# Fitting a nanobody to a Faecalibacillus nucleotidyltransferase domain

The surface this nanobody covers is a stretch of loop and strand on a Faecalibacillus nucleotidyltransferase domain-containing protein, mixing aromatic and charged side chains with exposed backbone. All structures are computed, and every binding change is a model's prediction, not a measurement.

Target: MKKYKYHVCIKQPFEHCDRIFPNQQKYVSEILNSLKKDENIKKIIIFGSSLKPTCHIDSDIDIYLELDENKRVNFPFITKAYDYWNNFTVDANLRNEIKKTGVTIYER

Starting nanobody: QVQLQESGGGLVQPGGSLRLSCAASGDVSDIYKMGWYRQSPGKQRELVATITINGVTKHVYSVKGRFTISRENAKNAWYLQMNSLKPEDTGVYYCHAKDGYARDSWGQGTQVTVSS

The predicted pose of the binder on its target:
Amino acid sequence: MKKYKYHVCIKQPFEHCDRIFPNQQKYVSEILNSLKKDENIKKIIIFGSSLKPTCHIDSDIDIYLELDENKRVNFPFITKAYDYWNNFTVDANLRNEIKKTGVTIYER
Amino acid sequence: QVQLQESGGGLVQPGGSLRLSCAASGDVSDIYKMGWYRQSPGKQRELVATITINGVTKHVYSVKGRFTISRENAKNAWYLQMNSLKPEDTGVYYCHAKDGYARDSWGQGTQVTVSS
């Protein structure tokens, strides 16, 4: 899979912000800043169309979380659609795809 | 757990309309994204439309302008208004929900048949 680099369009970029489709960067930043406060979250990975030039304004943000315990995750209010996956519910094929193609934006 | 029940399917002529309803029960407060999928005979289940708890909608190209997903917040229900139906829209329609534990819930499906 090609790794694309985009123009950074937010004032306080997070790690690998230049891998994220520009109109999604602010929403990913909002998600990151909220979720990193949750001590149950070990890792946040963005994958799917957000990393590709085929992404468009209506594309969902695909978010994978590695959790210590199988607990509910409370996402911040945002006006952008997202899909949430985690290590307790993801099937093996998708987990392998995420590991191969995803971008880690937070790890503690 | 969330339980989902579809209703509103049936037989309709090309150009007609149907409204599908999905009612959710159980642990419904955790649902953040709702949707409709469909499956034609011999094909894989495909996305039709989604709506989030914040009202953000998405429709696939093949139904854009003809189908509209909507939600009733107070009743834990969402709908698919299907207008200008075509024979290609024939299939079993499933409602879907995703929750804050990243769990997928599916209804049993309702048949939609568009035939002259």

Numbering runs sequentially along each chain, without an antibody scheme. Each round mutates the working design, the best nanobody so far, and is compared with it.

## 1. What do V56I and Y101F change?

Val56 in CDR2 rests on target Thr79. Tyr101 in CDR3 lies against target Lys71 and Arg72, with a backbone hydrogen bond to Asn86. The pair is predicted to boost binding and is kept. Phe101 preserves those contacts, while Ile56 also reaches target Lys80 and Ala81. That wider packing may help, though neither mutation is tested alone.

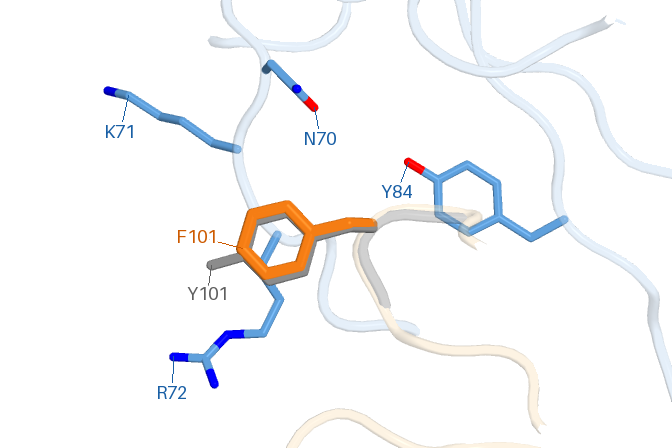
Y101F beside target Asn70, Lys71, Arg72 and Tyr84, with the old side chain gray, the new orange and the target blue. Dashes in these pictures mark polar contacts in a single prediction; some don't hold up in repeat predictions, and the text doesn't count them.

## 2. How do K33S and F101V fare?

Lys33 in CDR1 forms salt bridges with target Asp60 and Asp83, and Phe101 leans on target Lys71 and Arg72. The variant comes out far behind in the prediction, with no reliable placement. Losing the charge, the ring or both could be responsible.

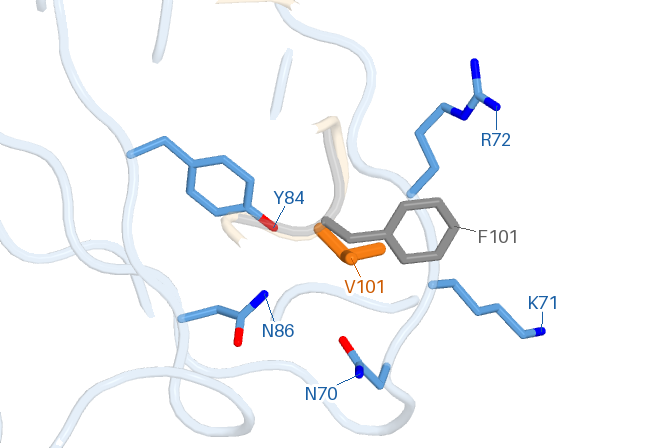
F101V near target Lys71, Arg72 and Asn86.

## 3. What does T52M do?

Thr52 in CDR2 touches target Ala81. The mutation is predicted to stabilize the complex and joins the working design. Met52 extends to target Tyr82, and binder Asn54 gains a hydrogen bond to the target's Lys80 backbone. The longer, flexible side chain probably fills space that threonine cannot.

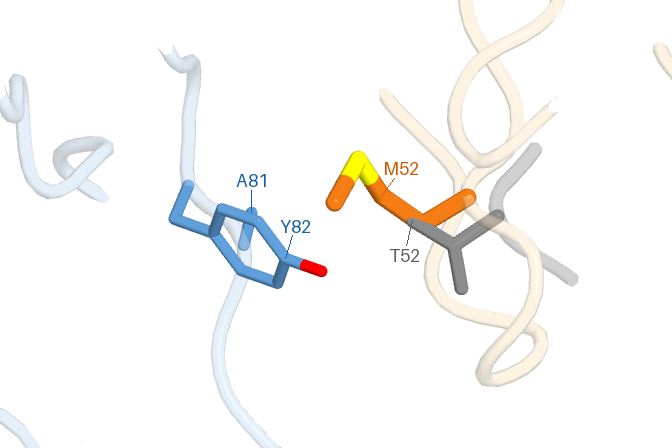
T52M with target Ala81 and Tyr82.

## 4. What follows from F101L?

Phe101 now contacts target Asn70, Lys71 and Arg72 and bonds to Asn86 through its backbone. Leucine is predicted to diminish binding and is dropped. The Asn70 and Asn86 contacts vanish, and although binder Asp27 pairs with target Arg72, binder Arg103 brings a like charge close. A flat ring seems to fit here better than a branched chain.

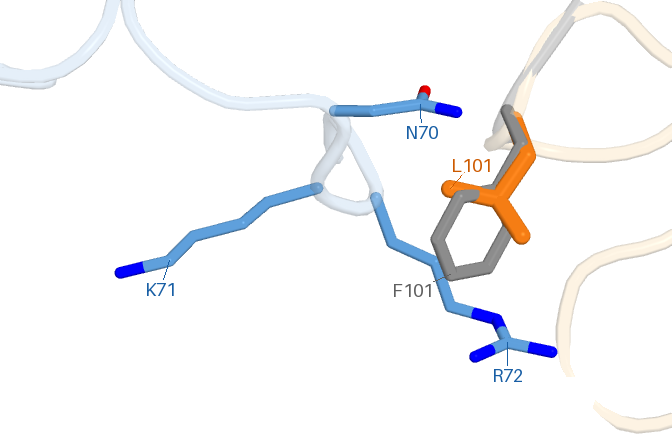
F101L against target Asn70, Lys71 and Arg72.

## 5. What happens with K33R and D99P?

Lys33 packs and pairs with target Asp83, while Asp99 in CDR3 only grazes target Tyr84. The combination is predicted to be severely damaging, and its docking is uncertain. Arginine keeps the charge but is bulkier, and proline restricts the backbone, so either could disturb the fit.

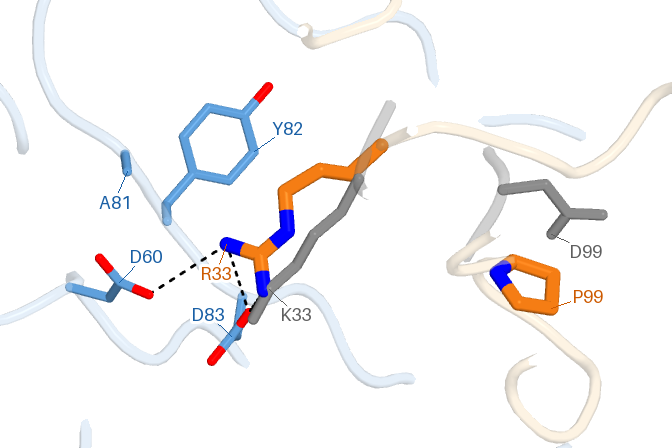
K33R and D99P, with target Asp60, Ala81, Tyr82 and Asp83.

## 6. Where do D30E and D99N lead?

Asp30 in CDR1 lies against target Arg72 in a salt bridge, and Asp99 brushes target Tyr84. Predicted binding diminishes sharply. Glu30 and Asn99 make the same contacts as before, leaving the drop unexplained.

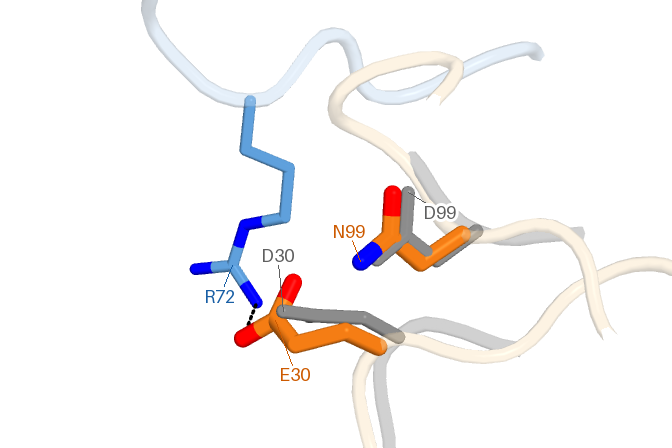
D30E and D99N, with target Arg72.

## 7. What do S29G and G100L bring?

Ser29 in CDR1 has no consistent partner, while Gly100 in CDR3 hydrogen-bonds to target Val73, backbone to backbone. This pair comes out ahead in the prediction and is carried forward. Leu100 keeps the bond and packs against target Arg72, which Gly29 skims and binder Asp30 stops packing against. Leucine covering the arginine's hydrocarbon stem may help, but glycine could contribute too.

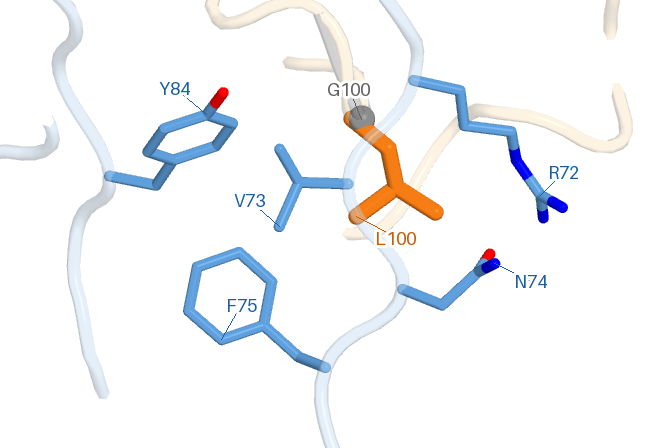
G100L among target Arg72, Val73, Phe75 and Tyr84.

## 8. How do N54D and D99I turn out?

Asn54 in CDR2 sits on target Phe77 and bonds to the backbone of Ile78 and Lys80. Asp99 lightly touches target Tyr84. The mutations are predicted to destabilize the complex greatly, leaving no dependable arrangement. Aspartate lacks asparagine's hydrogen-bond donor, which may matter, as may the change at 99.

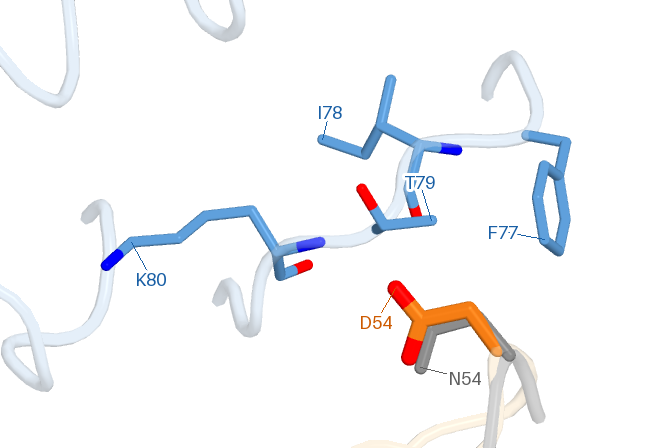
N54D laid onto the earlier design's pose, near target Phe77, Ile78 and Lys80.

## 9. What is the effect of K98S?

Lys98 in CDR3 hydrogen-bonds to the backbone of target Tyr84. Serine is predicted to be highly damaging, and the model cannot place the variant with confidence. It is probably too short for that bond, and it removes a positive charge near target Asp83.

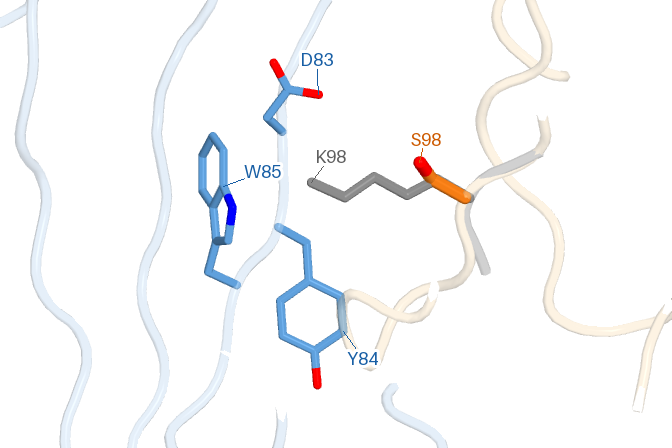
K98S laid onto the earlier design's pose, beside target Asp83, Tyr84 and Trp85.

## 10. What comes of Y32F and R103K?

Tyr32 in CDR1 packs against target Tyr82 and Tyr84 and bonds to the latter's backbone. Arg103 in CDR3 grazes target Thr89. The pair is predicted to be tolerated, without a clear gain, so the working design stands. Lys103 still grazes Thr89, and Phe32 keeps the packing but loses the bond. New contacts to target Asp83 from binder Phe32, Lys33 and Lys98 may compensate.

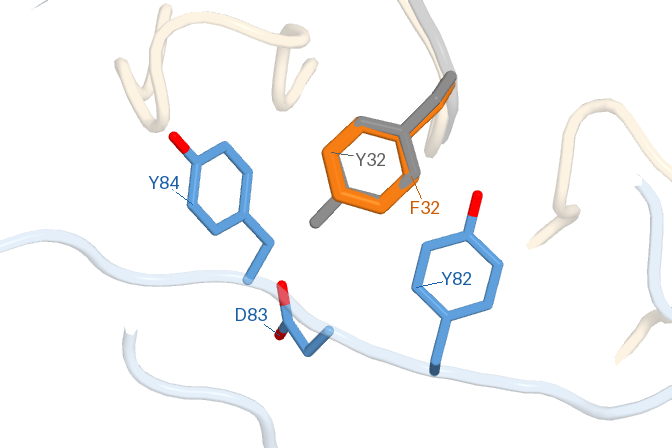
Y32F with target Tyr82, Asp83 and Tyr84.

## 11. What about D99E and F101Y?

Asp99 skims target Tyr84, and Phe101 contacts target Lys71, Arg72 and Asn86. The prediction puts this variant far behind. It docks differently, with Glu99's backbone bonded to target Lys52 and Tyr101 against target Met1, Glu97 and Thr101. Tyrosine fitted the original site at the start, so suspicion leans toward Glu99, without proof.

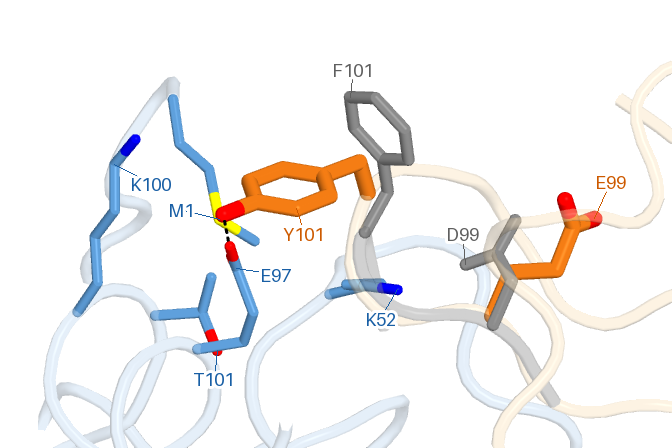
F101Y and D99E, with the old binder laid onto the new pose near target Met1, Lys52, Glu97 and Thr101.

## 12. How does A102F play out?

Ala102 in CDR3 nestles against target Tyr84 and Trp85, its backbone bonded to Thr89. Phenylalanine is predicted to diminish binding drastically, and no trustworthy pose emerges. The ring is probably too large for the space.

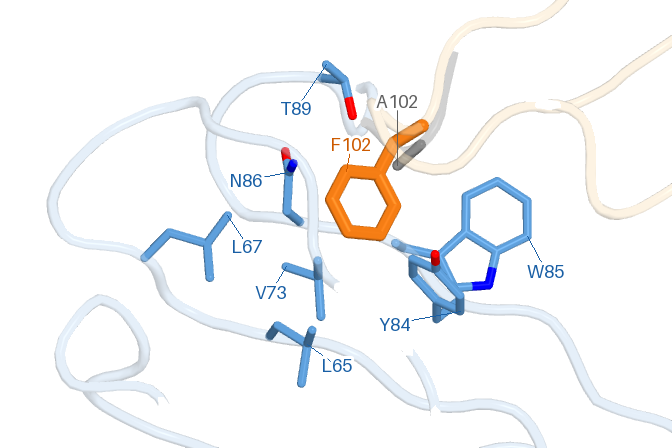
A102F near target Tyr84, Trp85, Asn86 and Thr89.

## 13. What do M52Y and A102H do?

Met52 covers target Ala81 and Tyr82, while Ala102 meets target Tyr84, Trp85 and Thr89. Together the mutations are predicted to be very damaging. Tyr52 trades Tyr82 for a hydrogen bond to target Asp60, and His102 bonds to all three of alanine's partners. However, binder Tyr32 and Lys98 lose contacts with target Tyr84, and Lys33 loses Asp60. The added bulk may displace these neighbors.

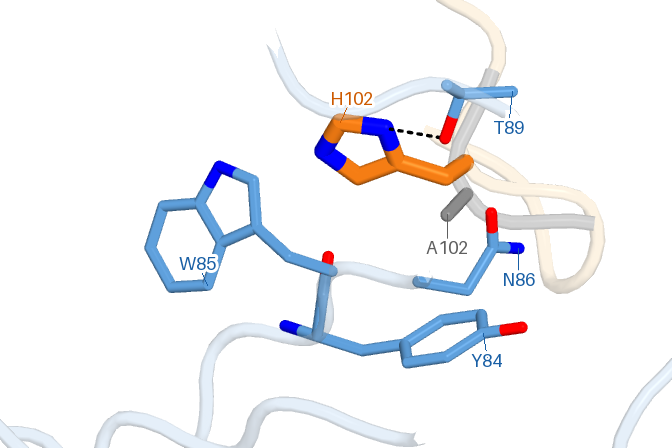
A102H beside target Tyr84, Trp85, Asn86 and Thr89.

## 14. What does N54W change?

Asn54 touches target Phe77 and bonds to the Ile78 and Lys80 backbone. Tryptophan comes out behind in the prediction. It keeps Phe77 but loses the bonds, while binder Lys33 loses its bridge to target Asp60 and binder Lys58 its bond to target Asp58. A large ring apparently cannot replace the amide's polar contacts.

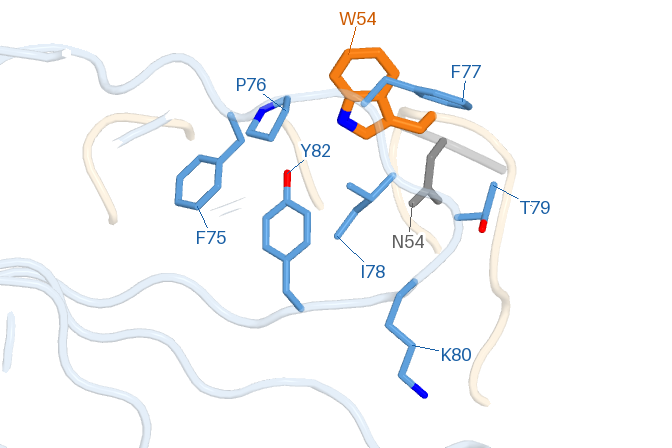
N54W along the target loop from Phe75 to Lys80.

## 15. Where do N54Q and L100Y land?

Asn54 contacts target Phe77, Ile78 and Lys80, and Leu100 contacts target Arg72 and Val73. Predicted binding is essentially unchanged, and the working design stays. Gln54 loses only the Lys80 bond, while Tyr100 adds packing on target Phe75 and a hydrogen bond to Tyr82. A loss and a gain may cancel, or both may be minor.

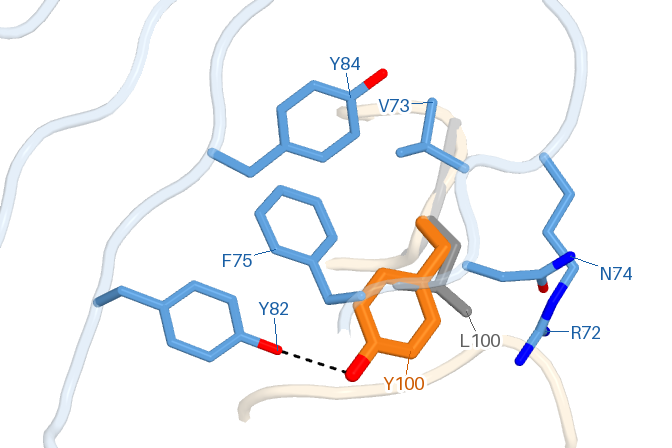
L100Y with target Arg72, Val73, Phe75 and Tyr82.

## 16. What results from K58D and A102S?

Lys58 in CDR2 forms a salt bridge with target Asp60 and bonds to target Asp58's backbone. Ala102 sits against target Tyr84 and Trp85. The pair is predicted to destabilize the complex strongly. Ser102 keeps alanine's contacts and adds bonds to target Tyr84 and Thr89, but the binder's new aspartate faces target Asp60. Repulsion is a likely cause, though serine may share the blame.

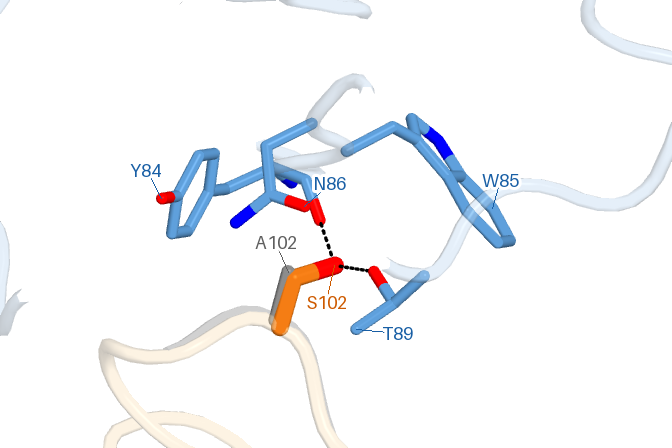
A102S near target Tyr84, Trp85, Asn86 and Thr89.

## 17. How does A102V fare?

Ala102 packs against target Tyr84 and Trp85, with a backbone bond to Thr89. Valine is predicted to diminish binding and is not kept. It also touches target Asn86 and Thr89, and binder Tyr32 and Lys98 gain bonds to target Asp83. Yet the backbone bonds from binder positions 101 and 102 disappear, suggesting that even modest bulk shifts the loop.

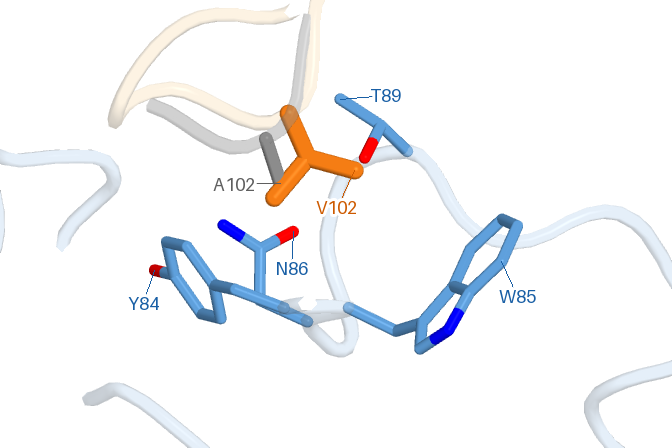
A102V against target Tyr84, Trp85, Asn86 and Thr89.

## What does this target want from a binder?

The best design comes from round 7 and carries S29G, T52M, V56I, G100L and Y101F. It comes out far ahead of the start in the prediction, with a confidently modelled interface.

Final nanobody: QVQLQESGGGLVQPGGSLRLSCAASGDVGDIYKMGWYRQSPGKQRELVATIMINGITKHVYSVKGRFTISRENAKNAWYLQMNSLKPEDTGVYYCHAKDLFARDSWGQGTQVTVSS

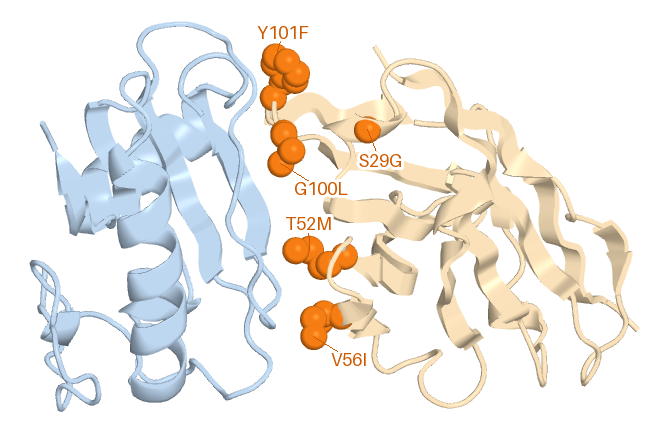
The final complex, with the target pale blue, the binder pale orange and side chains that differ from the start as orange spheres.

The predictions favor a binder whose CDR3 backbone bonds to target Val73, Asn86 and Thr89, with leucine or tyrosine at 100, an aromatic ring at 101 and a small alanine at 102. Binder Lys98 and an amide at 54 reach the target's backbone, and a ring at 32 meets target Tyr82 and Tyr84. Hydrophobic Met52 and Ile56 cover target Thr79 to Tyr82. Binder Lys33 and Lys58 complement the acidic patch of target Asp60 and Asp83, while binder Asp30 pairs with target Arg72.

The predictions argue against bulk at 102, tryptophan at 54, shortening Lys98 and, less certainly, an acid at 58. Asp99 also looks worth keeping despite its faint contact: every variant replacing it falls far behind in the prediction, though always alongside another mutation.